Side-chain substitutions in a minibinder against an X8 domain-containing protein

The starting design was a 72-residue helical minibinder, modelled with its first and third helices lying against the target, an X8 domain-containing protein from rosids. Every structure and effect described here came from computation rather than measurement.

Target sequence: MGVVLLHADARRHGNGRNSNQKASSGGENTWCIAKPSTENLRLNGNINYSCSQKGVDCKPIQPGGTCYRPNTIVSHASYAMNLFYKAAGKNSWNCHFNGTGIIISENPSIGSCNYPM

Starting binder sequence: MTEEDLKDLIAFVAELIIKPSKIPESIPENKSMFERMKKIYEALEKGTFNKSKEDLEKIYKEAVDFFERKMQ

Predicted structure:
């Protein structure tokens, strides 16, 4: 069982939730996903940006990949954004994506699609 | 968007809602939505969730609105 988490940081002020027992602003055991209500144009931009970054391999969201299903732009963007977030160091701003990203503390994996930590 | 896509999206958001420990279940609004999403998620896994496409769209919107409001 898990809970979707508002982001926080370890003992910070002015940049989201604070708490060293809750890594709500990023860090270990957090993931970045797209806000599900985000319009397709912005989600597609997030995919293109994330997938073009060093250390990000988006093959899993291509046809035949382990994260191709669910075949929806929200799911694909969430996975790509999370890969970028992890590659960039999991700082809160790495999940900002112009206000379309949400940092969560519960593993968002579904089906065959495993979100790396 | 197909009916299958809608069911996949609902499962994704429902799992996000029922997994988080940070959405307090003791608040009546949260408890009601938590229980509803858990039942929907279980029915989707069993293949027994039979709703019209229109109902699926409404359910998805309600789940998304709830999740995003609680994650503000």
């Amino acid at each position: 069982m898990g809970v979707v988490l508002l982001h926080a940081d370890a003992r910070r002020h002015g940049n989201g939730r604070n708490s060293n027992q809750k890594a709500s602003s990023g860090g270990e055991n957090t993931w970045c996903i797209a806000k599900p209500s985000t319009e397709n144009l912005r989600l597609n931009g997030n995919i293109n940006y994330s997938c073009s970054q060093k250390g990000v391999d988006c093959k899993p969201i291509q046809p035949g990949g382990t994260c191709y299903r669910p075949n929806t732009i929200v799911s694909h963007a969430s996975y790509a954004m999370n890969l970028f977030y992890k590659a960039a160091g999991k700082n809160s701003w790495n999940c900002h994506f112009n206000g379309t990203g949400i940092i969560i503390s519960e593993n968002p994996s579904i089906g065959s699609c495993n979100y790396p930590m | 968007m197909t009916e299958e896509d809608l069911k996949d999206l609902i499962a994704f958001v429902a799992e996000l809602i029922i997994k988080p420990s940070k959405i307090p279940e003791s608040i009546p609004e949260n408890k009601s939505m938590f229980e509803r999403m858990k039942k929907i998620y279980e029915a989707l896994e069993k293949g027994t969730f039979n709703k019209s496409k229109e109902d699926l769209e409404k359910i998805y919107k309600e789940a998304v609105d709830f999740f995003e409001r609680k994650m503000q």

Along helix 1, binder Asp5 and Leu9 rested against target Thr72, and binder Asp8 against target Pro70. Binder Phe12 covered target Pro108 and Ile110, while binder Lys19 lay along target Glu106 and hydrogen-bonded to the backbone of Asn107. On helix 3, binder Val64 met target Pro36 and Ser37, Phe67 met target Ile33, and Met71 met target Ile102. Binder Glu68 leaned on target Lys35 and Pro36 and formed hydrogen bonds with the backbone and side chain of Ser37.

Each candidate was built on the running best, initially this design, and compared with it. Substitutions always refer to the binder.

Relative to the start, K19R with E68D seemed to strongly disfavor complex formation in the prediction. The binder could not be placed reliably, so no new contacts could be read. Both charges were preserved, but arginine is bulkier than lysine and aspartate is shorter than glutamate. The hydrogen bonds to target Asn107 or Ser37 may have depended on exact shape and reach.

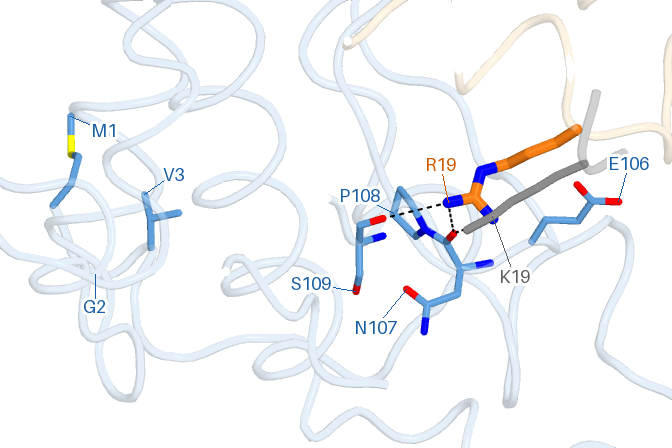
K19R is shown with target Glu106, Asn107, Pro108 and Ser109, with the old side chain gray, the new one orange and target residues blue. These views use one predicted model apiece and draw its polar contacts as dashes; only those that persist from model to model count as bonds in the text.

K19W with E68I was worth a look because it greatly impaired predicted binding. Again no dependable arrangement emerged. Tryptophan lacks the flexible, charged tip that Lys19 offered target Asn107, and an isoleucine side chain cannot hydrogen-bond to target Ser37. Either loss could have been responsible.

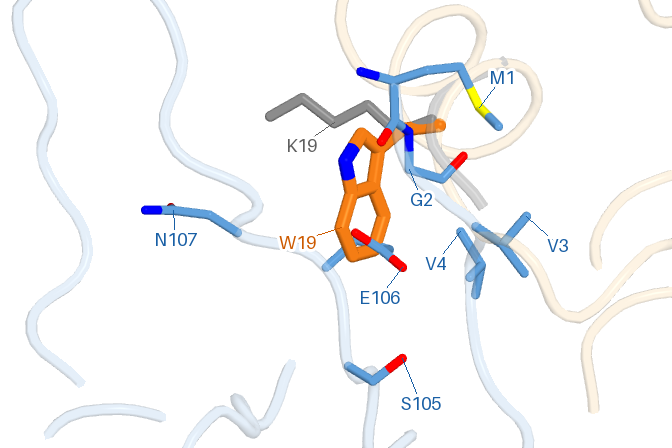
K19W is overlaid on the earlier pose, with target Ser105, Glu106 and Asn107.

Next came D5E with Y41K, and predicted affinity improved greatly. Binder Glu5 only grazed target Thr72, where aspartate had sat more closely, and position 41 on helix 2 had no lasting contact before or after. The binder shifted, bringing its Leu9 against target Val74 and its Phe12 against target Val74 and Ser75. Seating these hydrophobic side chains on the target's helix plausibly helped, although neither substitution could be credited alone. This candidate became the running best.

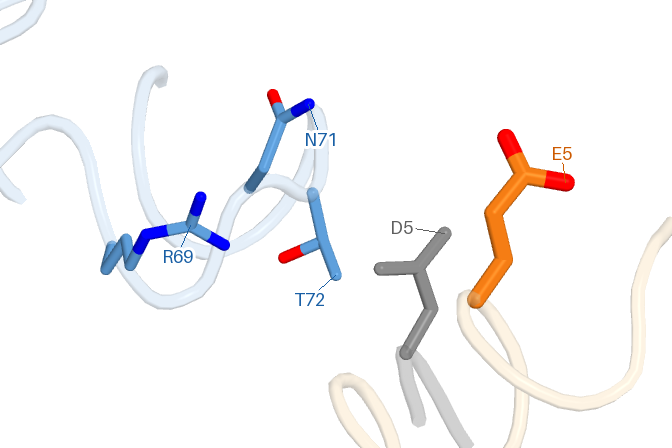
D5E is shown with target Arg69, Asn71 and Thr72.

For E4V with V13W, the computed binding outlook was strongly negative. Binder position 4 stayed out of the interface. Binder Val13, on helix 1, had touched target Pro36, and tryptophan reached Ile33 as well, but the binder adopted a different pose. The large ring probably did not fit the existing arrangement.

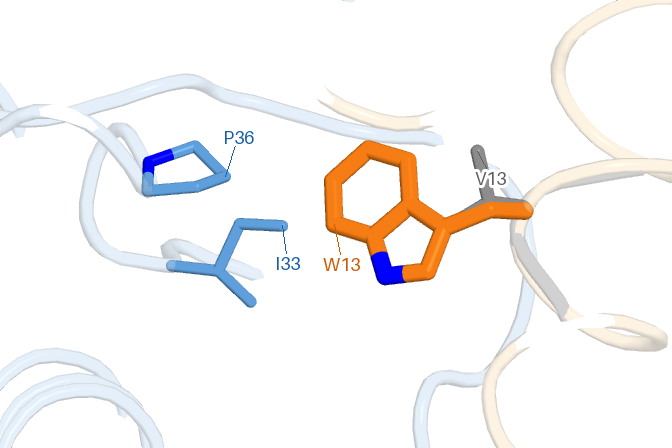
V13W is shown with target Ile33 and Pro36, with the old binder overlaid on the new pose.

The predicted affinity conferred by F67I with E68N fell far short of that of the running best, and the binder's placement became uncertain. Binder Phe67 had spanned target Ile33 and Pro36, beside the hydrogen bonds from binder Glu68 to target Ser37. Isoleucine lacks the broad ring, and asparagine is shorter than glutamate and uncharged, so either may have loosened the hold of helix 3.

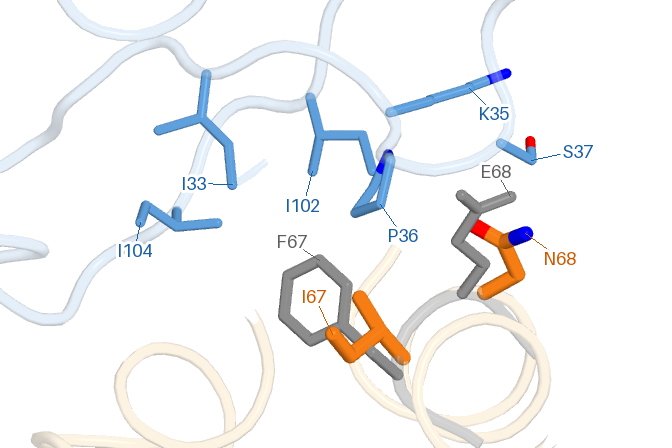
F67I and E68N are overlaid on the earlier pose, with target Ile33, Lys35, Pro36 and Ser37.

Compared with the running best, E15N appeared to favor complex formation in the model. On helix 1, Glu15 had simply rested against target Ile110. Asparagine kept that contact and added hydrogen bonds to the backbone of target Pro108 and Ser109. Its amide can donate as well as accept hydrogen bonds, which likely suited this exposed loop. Elsewhere, binder Phe12 gained target Ser78 and binder Tyr60 bonded to the backbone of target Pro36, while binder Glu68 left target Lys35. E15N was carried forward.

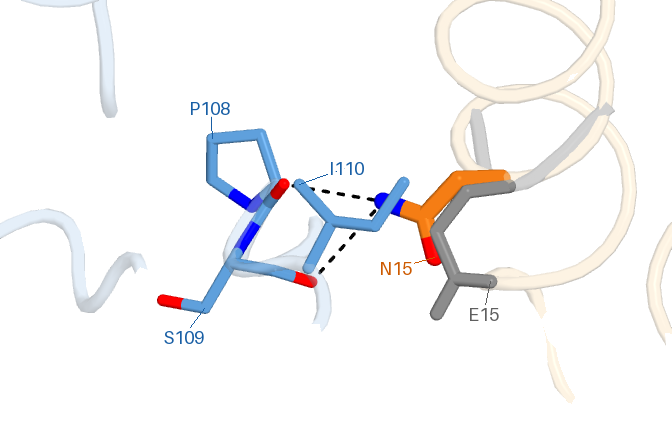
E15N is shown with target Pro108, Ser109 and Ile110.

F12T with F67V deserved attention because it severely weakened predicted binding. No trustworthy pose remained. Binder Phe12 had covered target Val74, Ser75 and Ser78, and Phe67 had covered target Ile33 and Pro36. Small branched side chains presumably could not fill the space left by the rings on both contacting helices.

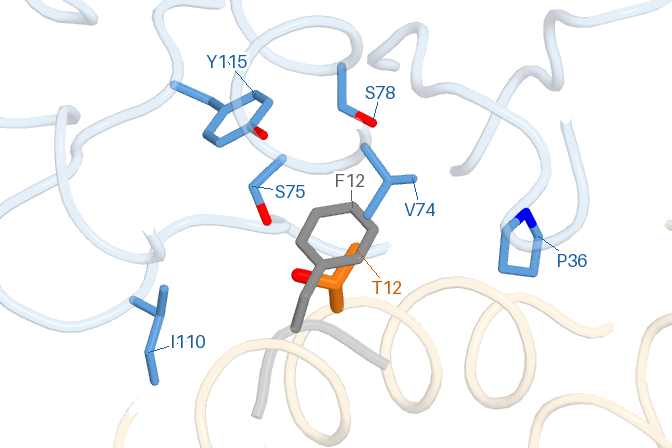
F12T is shown with target Val74, Ser75, Ser78 and Ile110.

With E5H and D8M, modelled affinity worsened sharply. Binder His5 lay against target Pro70, Asn71 and Thr72, a broader contact than glutamate had made. However, binder Asp8 had been forming a salt bridge with target Arg69 and a hydrogen bond to the backbone of Asn71, and methionine kept only the contact with Pro70. The binder shifted, and its Phe12 slid from the target's helix back to Pro108 and Ile110. The added contact apparently could not offset these losses.

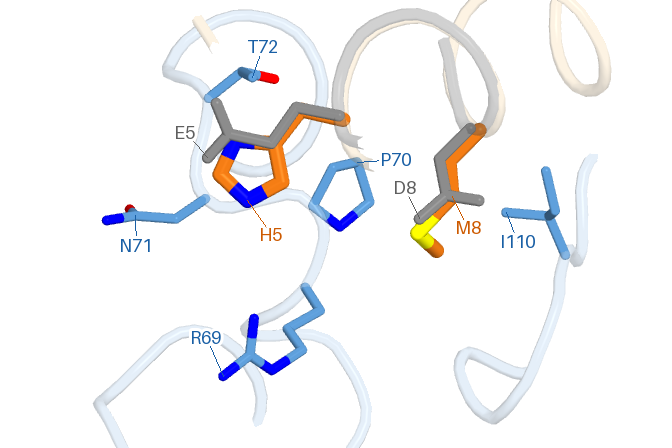
E5H and D8M are shown with target Arg69, Pro70, Asn71 and Thr72, with the old binder overlaid on the new pose.

The predicted binding outlook for D8E with K19R was very poor. Binder Glu8 still touched target Pro70 but lost the bonds to Arg69 and Asn71. Binder Lys19 had lain against target Asn107 and Pro108 and bonded to the backbone of Asn107 and Ser109, whereas arginine merely leaned on target Glu106. Binder Phe12 again left the target's helix, and added contacts on binder helix 3 did not compensate. Keeping the charges was evidently not enough without the geometry.

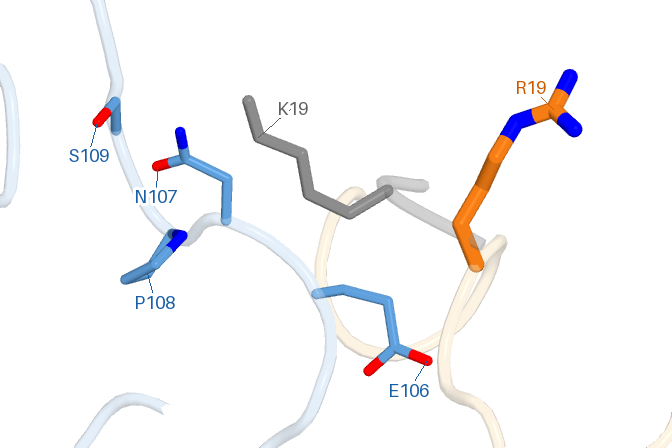
K19R is shown with target Glu106, Asn107, Pro108 and Ser109.

The affinity computed for D8Y with F12V trailed that of the running best by a wide margin. Binder Tyr8 touched target Pro70 and Ile110 but made none of aspartate's polar bonds. Binder Val12 met target Ile110 instead of the helix. As the pose shifted, binder Val13 lost target Pro36 and binder Asn15 lost its backbone hydrogen bonds, suggesting that the disturbance spread along helix 1.

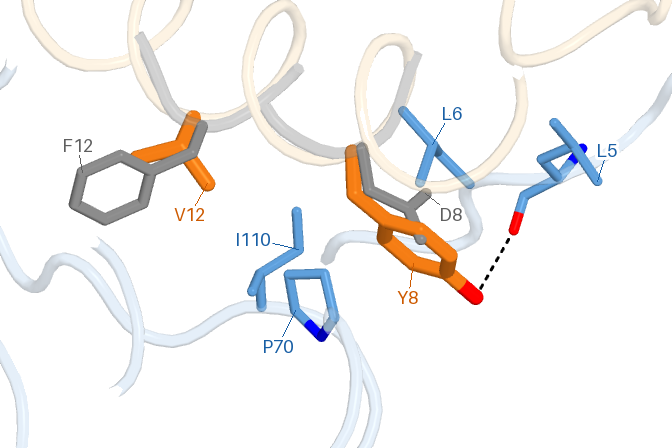
D8Y and F12V are shown with target Pro70 and Ile110, with the old binder overlaid on the new pose.

Relative to the running best, F12T alone was predicted to strongly disfavor complex formation. Threonine gave up target Val74, Ser75 and Ser78 and only brushed Ile110. The binder moved, with the same losses at its Val13 and Asn15. This candidate isolated position 12 and implied that the phenyl ring also held its neighbors in register.

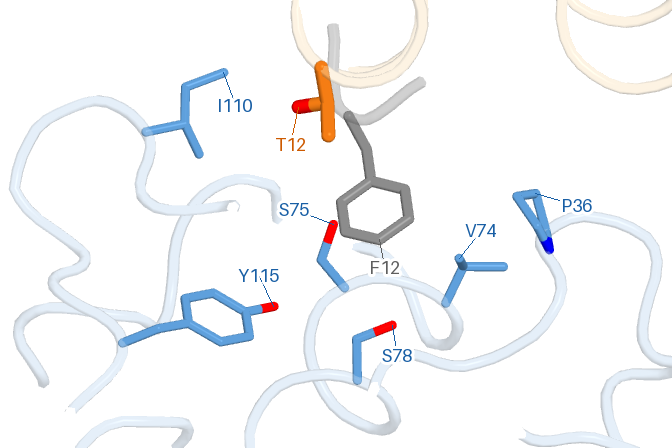
F12T is shown with target Pro36, Val74, Ser75, Ser78 and Ile110.

L9F with F12Y merited a look because it greatly reduced expected binding. Binder Phe9 kept target Thr72 and added Val74, while binder Tyr12 kept target Val74 and Ser75 and hydrogen-bonded to Ser78. Farther away, binder Pro20 lost target Glu106 and binder Gln72 lost target Ile102, though other contacts formed. The contacts did not readily explain so large a drop.

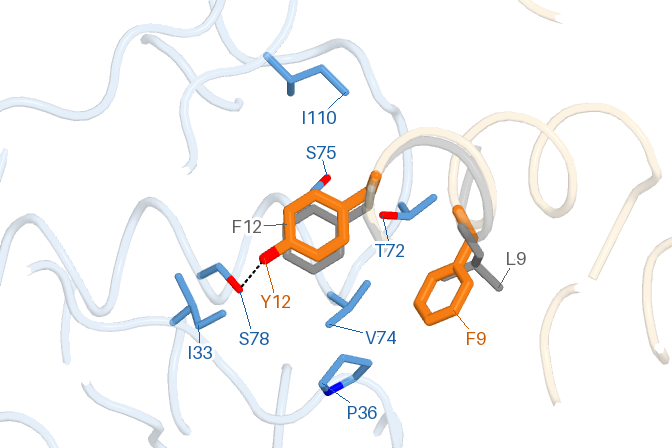
L9F and F12Y are shown with target Thr72, Val74, Ser75 and Ser78.

Next came V13W with Q72M, and predicted affinity fell steeply. Binder Trp13 again added target Ile33 to Pro36. At the binder's tail, Met72 retained glutamine's contact with target Ile102 and added Lys35. The pose shifted, however, and binder Phe12 left the target's helix for Pro108. Both candidates containing Trp13 moved the binder, which pointed to excess bulk there without proving it.

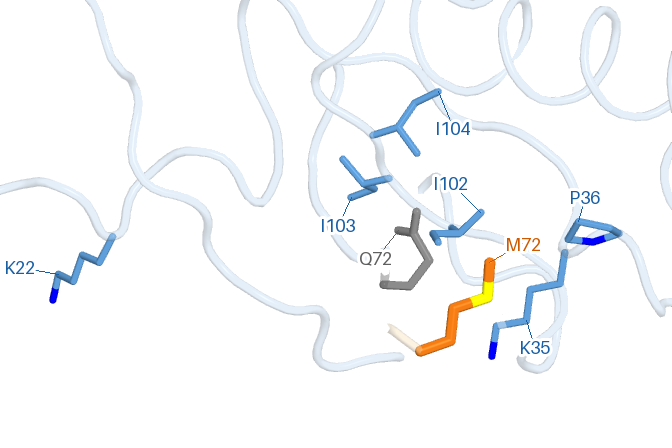
Q72M is shown with target Lys35, Pro36 and Ile102.

For L9G with A63L, the computed binding outlook was about neutral, and the running best stood. Glycine barely reached target Thr72, where leucine had rested, and binder position 63 on helix 3 made no stable contact either way. Binder Asp8, Ser21 and Glu68 gained contacts while Lys19 lost some. The leucine side chain seemed dispensable.

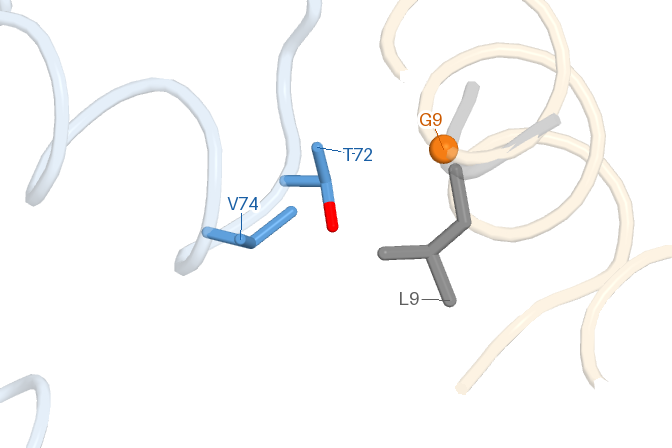
L9G is shown with target Thr72 and Val74.

The predicted affinity conferred by L9G with P20Q exceeded that of the running best. Binder Gly9 again only skimmed target Thr72. In the loop after helix 1, Pro20 had rested on target Glu106, whereas glutamine lightly touched Ile104 and Glu106. Neighboring binder Ser21 gained a hydrogen bond to target Glu106, although binder Lys19 lost some contact and Tyr60 lost its backbone bond. Removing the rigid proline may have let the loop adjust, but P20Q was never tested alone. Both substitutions were kept.

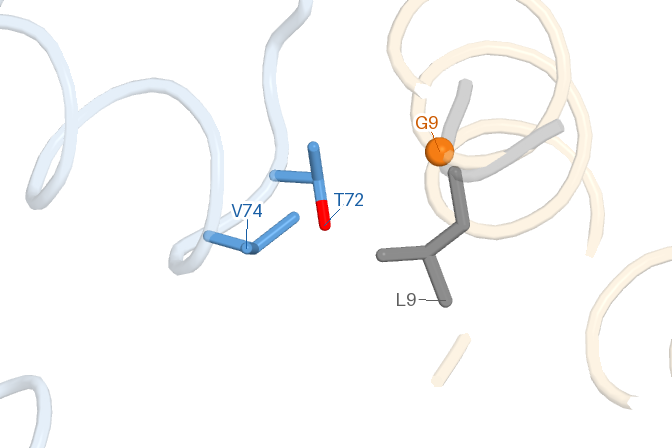
L9G is shown beside target Thr72 and Val74.

Against the new running best, V13I with I40V seemed to leave modelled complex formation essentially unaffected, and neither was kept. Binder Ile13 met target Pro36 just as valine had, and position 40 on helix 2 stayed out of the interface. Position 13 apparently tolerated a slightly larger branched side chain.

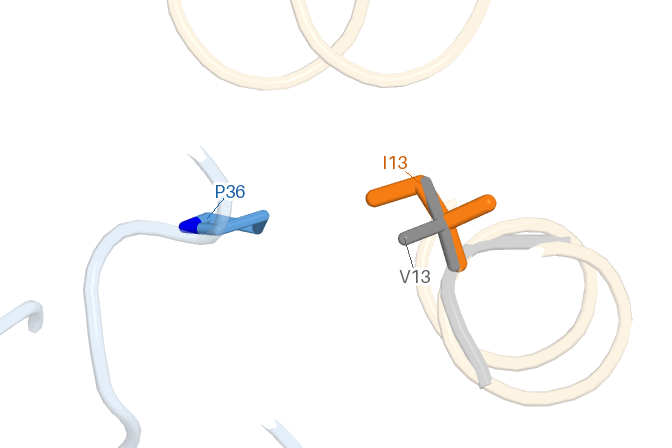
V13I is shown with target Pro36.

A11L with F34K was worth a look because it improved predicted binding. On helix 1, Ala11 had scarcely reached target Ile110, and the longer leucine settled against it, a natural pairing of hydrophobic side chains. Binder position 34 on helix 2 had no persistent contact as either residue. Leu11 was thus the likelier cause, though an indirect effect of Lys34 remained possible. Both were carried forward.

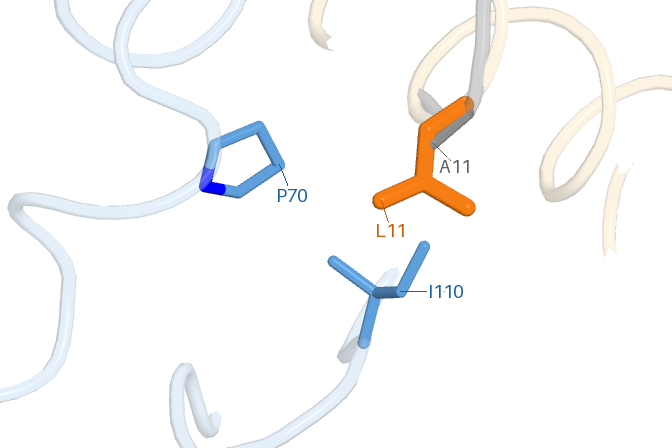
A11L is shown with target Pro70 and Ile110.

That candidate was the best overall, carrying D5E, L9G, A11L, E15N, P20Q, F34K and Y41K. It ranked far above the start, with a confidently predicted interface in which binder Lys41 also touched target Ile110.

Final binder sequence: MTEEELKDGILFVANLIIKQSKIPESIPENKSMKERMKKIKEALEKGTFNKSKEDLEKIYKEAVDFFERKMQ

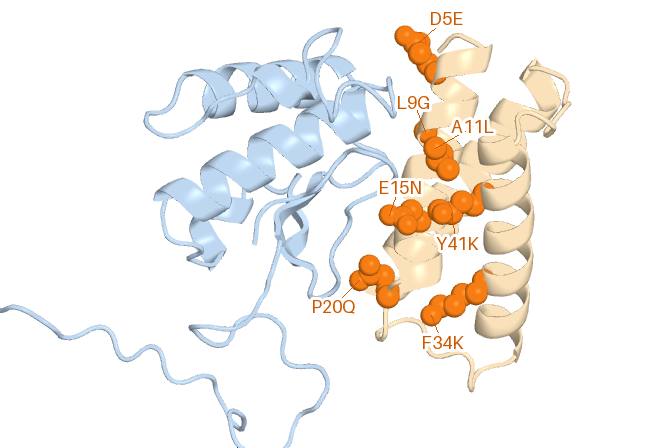
The whole final complex is shown with the target pale blue, the binder pale orange and the side chains that differ from the start as orange spheres.

Against this target, the predictions favored phenylalanine at binder position 12, seated on target Val74, Ser75 and Ser78. Around it they favored polar side chains of particular reach: binder Asp8 for target Arg69 and Asn71, binder Asn15 and Lys19 for the target backbone from Asn107 to Ser109, and binder Ser21 for target Glu106. Hydrophobic support came from binder Leu11 on target Ile110, Leu16 on target Ile33, and valine or isoleucine at position 13 on target Pro36. On helix 3, the favored designs kept Phe67 against target Ile33 and Pro36, and Val64 and the hydrogen-bonding Glu68 against target Pro36 and Ser37.

The predictions most directly disfavored shrinking binder Phe12. On the evidence of paired substitutions, they also disfavored tryptophan at position 13, smaller side chains at 67, added bulk at 9 and 12 together, and replacement of Asp8, Lys19 or Glu68, even with a residue of the same charge.